The target was a CASTOR ACT domain-containing protein from Sporidiobolaceae.

Target sequence, possibly one domain of the protein: MATLDLSNPALELSFLPTQLSVIQLAPSRAIPPKLVEAVTSAGPDDFVSITRCPDEISVILATTLLDELYPPTAKEQPVESLGPWVAVKVKGPMDLSLTGILHELSRPLKTASVPIFASSTWNTDYVLIEERHKGAGRAALEEAGWKFAA

Starting nanobody, numbered sequentially along the chain: QVQLVESGGGLVQAGGSLRLSCAASGRTLGNYIMGWFRQAPGKEREIVGAISPSGSETYYADSVRGRVTISRDYAQNTVYLQMNSLKPEDTAVYYCAAKRRTRSGYGTDPDAYDYWGQGTQVTVSS

Computed backbone of the complex, before any changes:
């Protein structure tokens, strides 16, 4: 039986400070060079993710970077889901014995009717929630026993 | 459902300044392009300027460039238009508008905007 122990320091939660956007690009669309540059030159506090799939390119990036790529004068804007988003980070690193982290993280948010966008990395999970739901999301996670960094 | 309400209009002498406010309700405007437009009597509605969702990128029409500044306050869900060095030809009804990023069209095109305020009158006397 693998019951997740929420007192584990690796499971401490925090909000990333950066407002994020989630956008979609067509699979045939060239990835803007500035976006590639953001990935290759990102600092330790930056969050950027580019995922190429058969039917789409999915991108998570700072809303300020999105605005630089697609200013108000741009003819077309990329498809953007709801937002703006804030990311909940699980501290990590994730031990192979820690199973069901994303499930246990998403369950209280589902119960609170807080939509999520998940992004898992080698070491941890990030769960994006709309900024308007930040308070409700935090409350739901704390009610379920999750701890946020001070 | 977004509701926009402009305020801050009025009568001002040429060379003066006004600050217009646009308060939004119904939802936050964090992923909207916000535009300021104006319409003088007998003329079509025209862009004054626009500001990106994050507030980091702005556009200003040539007729007002250097004299206006758009800013946003996310905590108050409000967009501002600071107008300086006002001229009689700036006399118009000023409108705040919101455009979803996903809506097709330029942020300078009034037809691309989803939501509009009722407008506030600015009158610049000579």

All structures and binding effects were predicted from computer models, and none was measured.

## S54→A

The first mutant, S54→A in CDR2, outperformed the starting nanobody in silico. Alanine gave up serine's side-chain hydrogen bond to the target's D67, but kept the backbone bond and still rested against T63 and T64 on the same helix. Meanwhile, binder residues G55 and S56 gained hydrogen bonds to D67, which may have more than repaid the loss. This mutant became the parent sequence.

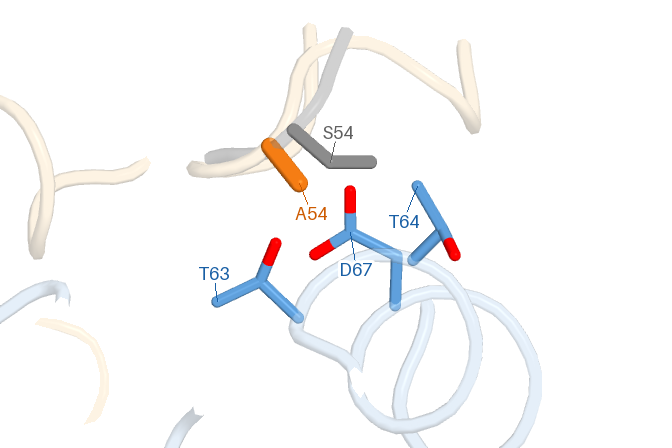
S54→A beside target residues T63, T64 and D67, with the old side chain in gray, the new one in orange and the target in blue. Each close-up shows one of several predicted models, with close polar atoms joined by dashes; the discussion ignores those that don't recur across predictions.

## P53→D/R101→L

Pairing P53→D in CDR2 with R101→L in CDR3 was predicted to be severely damaging, and no reliable binding arrangement emerged. The binder's R101 had formed salt bridges with target residues D67 and E80, while its P53 had grazed D67. Placing a carboxylate near that aspartate while removing a positive charge may have caused repulsion, though neither replacement was tested alone.

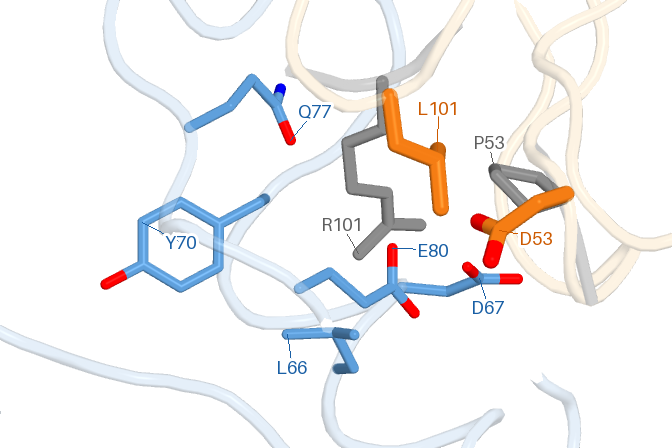
P53→D/R101→L overlaid on the parent's pose, near target residues D67, Y70 and E80.

## S52→Y

The calculation strongly disfavored S52→Y in CDR2. Serine had hydrogen-bonded to the target's D67 and nestled against its P72. The mutant could not be placed with confidence, perhaps because an aromatic ring was too large for that space.

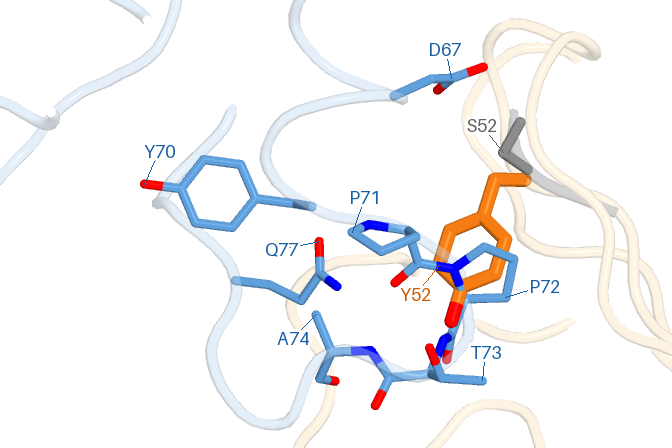
S52→Y overlaid on the parent's pose, with target residues D67, Y70 and P72.

## N31→L/A54→K

N31→L/A54→K had a large negative predicted effect and left the binding mode uncertain. In CDR1, N31 had hydrogen-bonded to the backbone of target G83, which a leucine side chain cannot do. Lysine may also have been too long for alanine's spot against the target's T63 and T64. Either replacement could have been responsible.

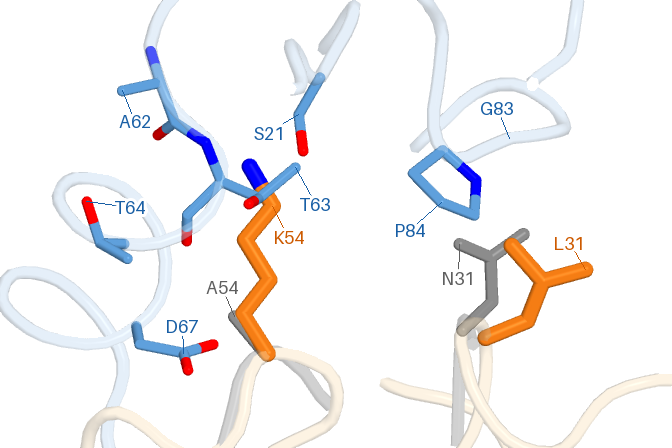
N31→L/A54→K superimposed on the parent's pose, near target residues T63, T64, D67 and G83.

## N31→I/S52→T

The N31→I/S52→T mutant underperformed badly in silico, yielding no dependable complex. Isoleucine lacked the amide that had reached the target's G83. Threonine retained a hydroxyl, but its extra methyl may have crowded target residues D67 and P72. The two effects could not be separated.

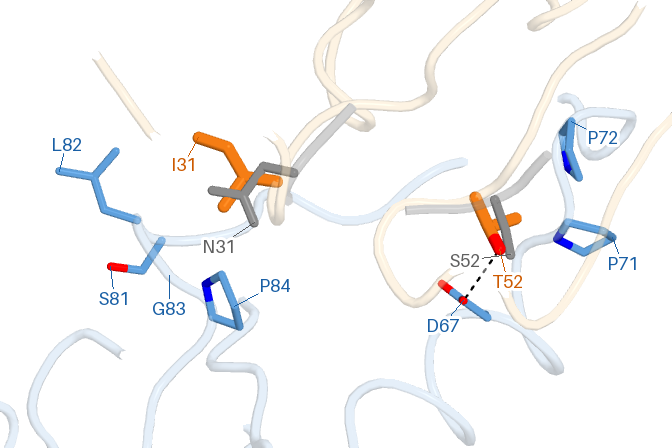
N31→I/S52→T with target residues D67, P72, S81 and G83.

## R101→I

R101→I was predicted to be tolerated, with no clear gain or loss. The salt bridges to target D67 and E80 disappeared, and isoleucine settled against the target's Y70 and P78 instead. The binder's N31 also gained hydrogen bonds to target S81 and the L82 backbone. These new contacts apparently offset the lost charge pairing, but the parent sequence stayed unchanged.

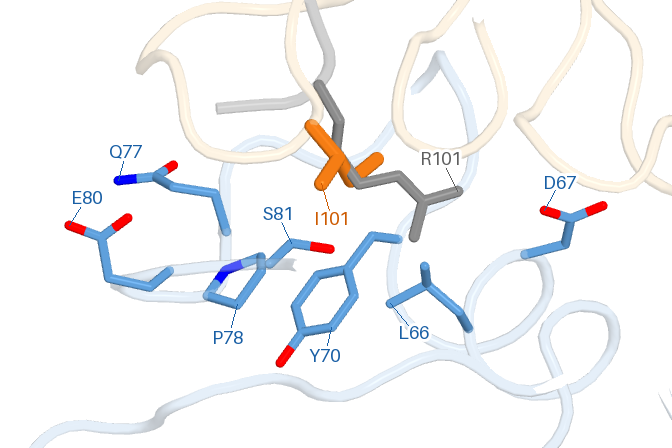
R101→I among target residues D67, Y70, P78 and E80.

## R101→I/Y106→Q

Combining R101→I with another CDR3 replacement, Y106→Q, was expected to enhance affinity. Isoleucine again lay against the target's Y70. Where tyrosine had leaned on target A74 and K75, glutamine contacted T73 and K75 and hydrogen-bonded to the T73 backbone.

Because R101→I alone had been neutral, the comparison pointed to glutamine as the source of the gain, at least alongside isoleucine. Its flexible amide probably suited the accessible backbone of this target loop. Both replacements entered the parent sequence.

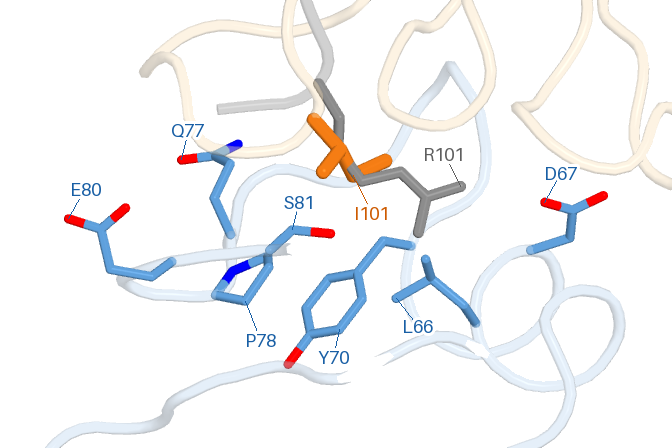
The R101→I replacement of the double mutant, with target residues L66, Y70 and P78.

## P53→V

The predicted effect of P53→V in CDR2 was positive. Proline had only skimmed the target's T63 and D67, whereas valine formed a backbone hydrogen bond to D67. Proline has no backbone NH to donate, so the benefit plausibly came from supplying one next to the carboxylate. The binder's S52 also regained a contact with target P72 that the previous step had lost. Valine was carried forward.

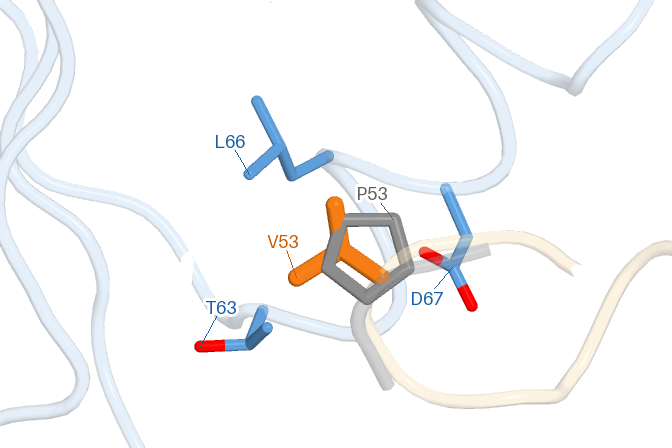
P53→V beside target residues T63, L66 and D67.

## G55→L

G55→L was strongly disfavored by the calculation, which found no convincing way to seat the mutant. The backbone of this CDR2 glycine had hydrogen-bonded to the target's D67. Leucine may have collided with the helix or distorted a turn that relied on glycine's flexibility.

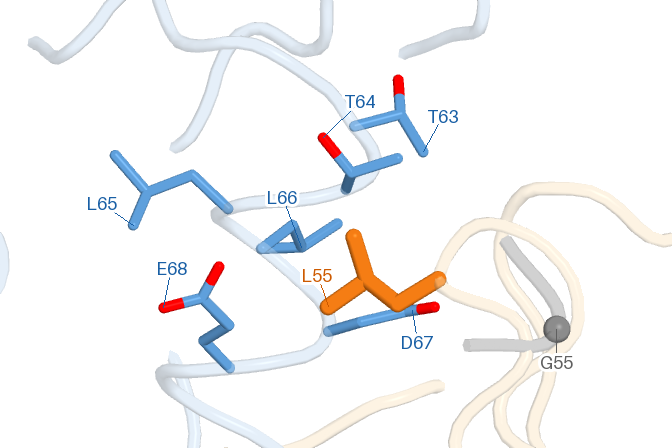
G55→L overlaid on the parent's pose, alongside target residues T63 through E68.

## E57→P/Q106→P

Introducing prolines into CDR2 and CDR3, E57→P/Q106→P, was expected to reduce affinity sharply. The binder's E57 had rested against target D67 and P71, and its Q106 had bonded to the backbone of target T73. No trustworthy complex resulted, possibly because proline restricted either loop or because the glutamine amide was gone.

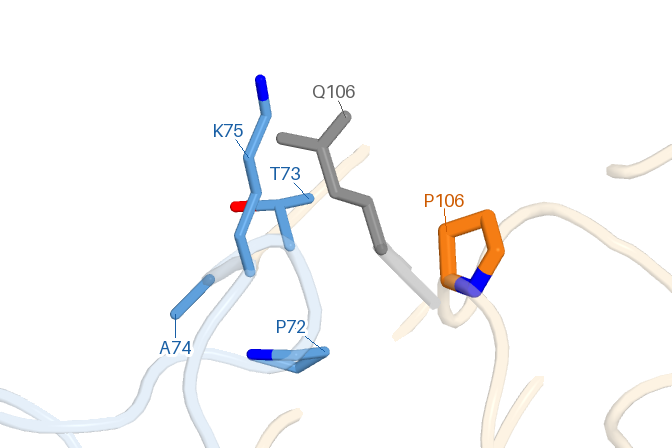
Q106→P with target residues P72, T73, A74 and K75.

## I101→Y

In silico, I101→Y underperformed the parent sequence by a wide margin. Tyrosine kept contact with the target's L66 and P78, but left Y70 and hydrogen-bonded to S81. The binder's N31 lost its own bond and contact with that serine. The larger ring seemed to have won a polar partner at the expense of CDR1.

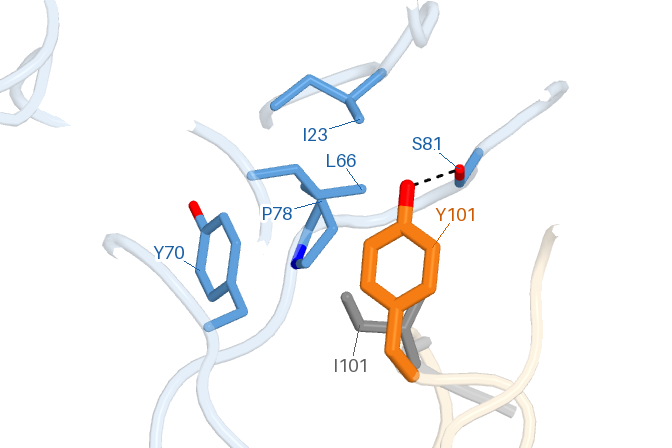
I101→Y among target residues L66, Y70, P78 and S81.

## I51→F

I51→F in CDR2 was predicted to be highly damaging. Both side chains made only glancing contact with target P72, yet the nanobody shifted on the target. CDR2 picked up contacts, while the binder's N31 lost its hold on target S81 and L82. The bulkier ring may have acted indirectly, by altering the nanobody's own packing.

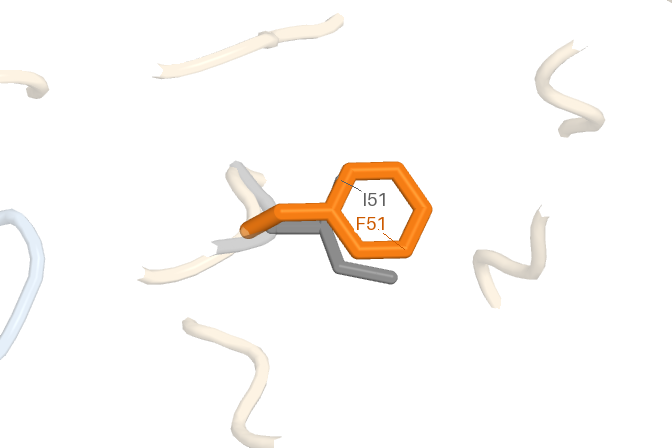
I51→F with the parent overlaid on the new pose and no target residue close enough to draw.

## V53→H/T108→M

For V53→H/T108→M, the predicted effect was strongly negative. Histidine kept the backbone bond to target D67, added a side-chain bond to it and touched L66. In CDR3, methionine reached target T73, where threonine had just brushed P72. However, binder A54 lost contact with target T64, and binder I101 with target Y70. The larger side chains may have disturbed the existing fit, though neither could be blamed individually.

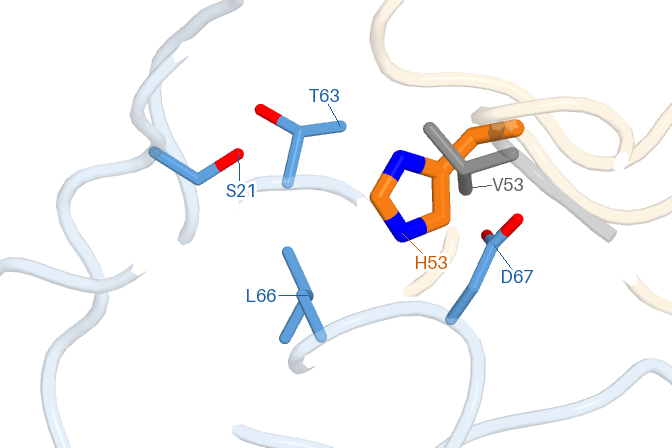
V53→H near target residues T63, L66 and D67.

## I51→M/K99→H

The calculation disfavored I51→M/K99→H. Methionine, like isoleucine, hardly reached the target's P72, and histidine in CDR3 lost lysine's faint contact with target Q77. Elsewhere, binder N31 lost its bond to target G83, and binder S52 its contact with P72. This suggested an indirect effect on loop positioning from one or both replacements.

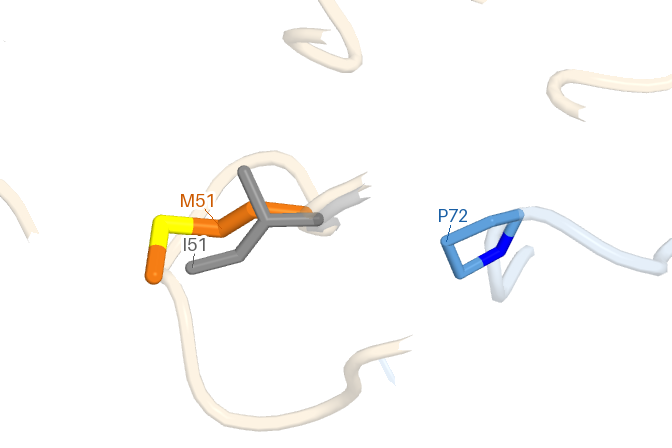
I51→M beside target residue P72.

## Y59→R/G105→F

A large drop in affinity was expected for Y59→R/G105→F, whose position on the target remained unresolved. In CDR2, Y59 had lain against target T73, while G105 in CDR3 had passed close to target A74 and Q77. Losing the tyrosine's flat surface, or forcing a ring into glycine's place, could have disrupted the fit around this loop.

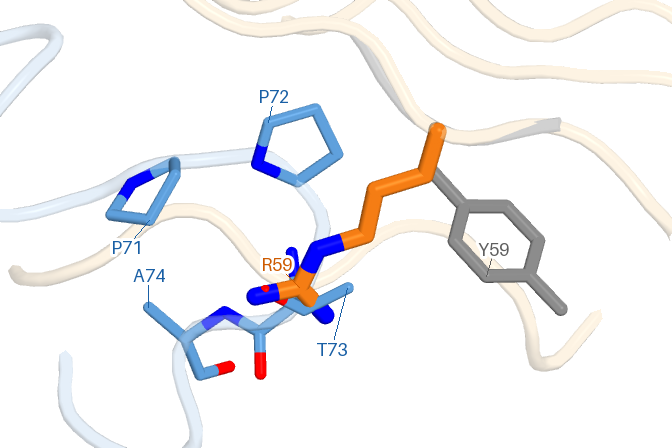
Y59→R overlaid on the parent's pose, with target residues P71 through A74.

## Q106→K

The predicted effect of Q106→K was neutral. Lysine maintained contact with the target's T73 and K75, but lost the hydrogen bond to the T73 backbone and brought a positive charge near K75. The contacts did not explain why this cost so little. The parent sequence kept glutamine.

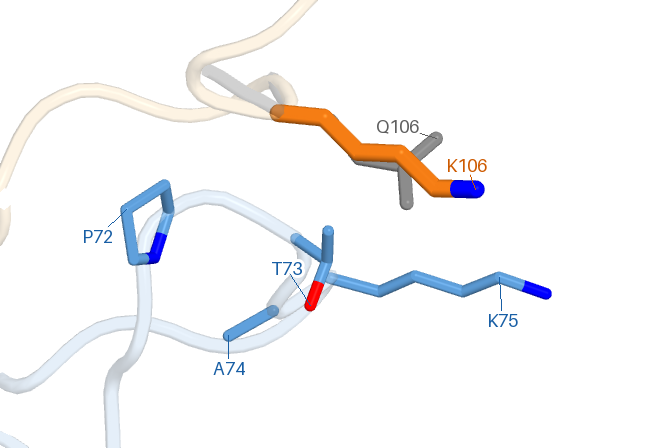
Q106→K beside target residues T73, A74 and K75.

## T102→S

T102→S in CDR3 was predicted to be tolerated, without an advantage. Threonine had spanned target residues P78, V79 and E80, whereas the smaller serine touched only E80. A new backbone hydrogen bond from binder G105 to target Q77 may have compensated. The replacement was not adopted.

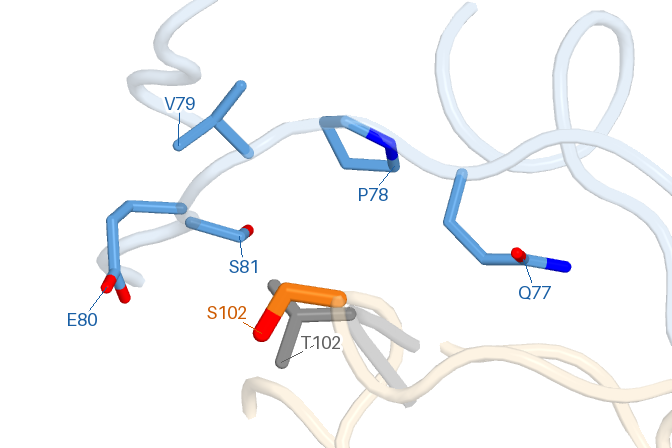
T102→S with target residues P78, V79 and E80.

## The final design

The best design carried P53→V/S54→A/R101→I/Y106→Q. It far outperformed the starting nanobody in silico, and its interface was modelled with confidence.

Final sequence: QVQLVESGGGLVQAGGSLRLSCAASGRTLGNYIMGWFRQAPGKEREIVGAISVAGSETYYADSVRGRVTISRDYAQNTVYLQMNSLKPEDTAVYYCAAKRITRSGQGTDPDAYDYWGQGTQVTVSS

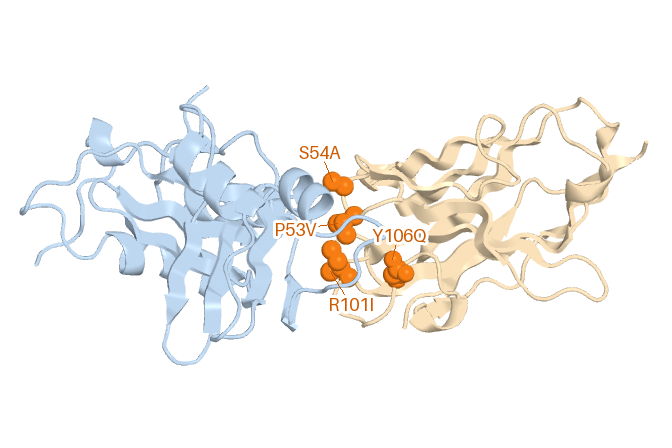
The final complex, with the target in pale blue, the binder in pale orange and the side chains changed from the start as orange spheres.

## What this target wants from a binder

The predictions favored a CDR2 that wrapped the target's D67 in hydrogen bonds, using the side chains of binder S52 and S56 and the backbone from V53 through S56. Valine was preferred to proline at position 53, alanine to serine at 54, and glycine was best left at 55. Nearby, binder I33, A50 and the G107 backbone held target P72, while binder Y59 covered target T73.

In CDR3, isoleucine at 101 suited the hydrophobic patch of target L66, Y70 and P78, making arginine's salt bridges dispensable. Position 106 did best with a flexible polar side chain, glutamine or lysine, and 102 accepted threonine or serine. In CDR1, N31 supplied an amide for target S81 and G83, and mutants that lost either bond fared worse.

The calculations argued against aromatic rings at binder positions 51, 52 and 101, and against leucine at 55. With less certainty, because the replacements came in pairs, they also discouraged aspartate or histidine at 53, lysine at 54, hydrophobic residues at 31 and new prolines in the contact loops. Overall, they favored compact side chains that let the binder's backbone reach the target.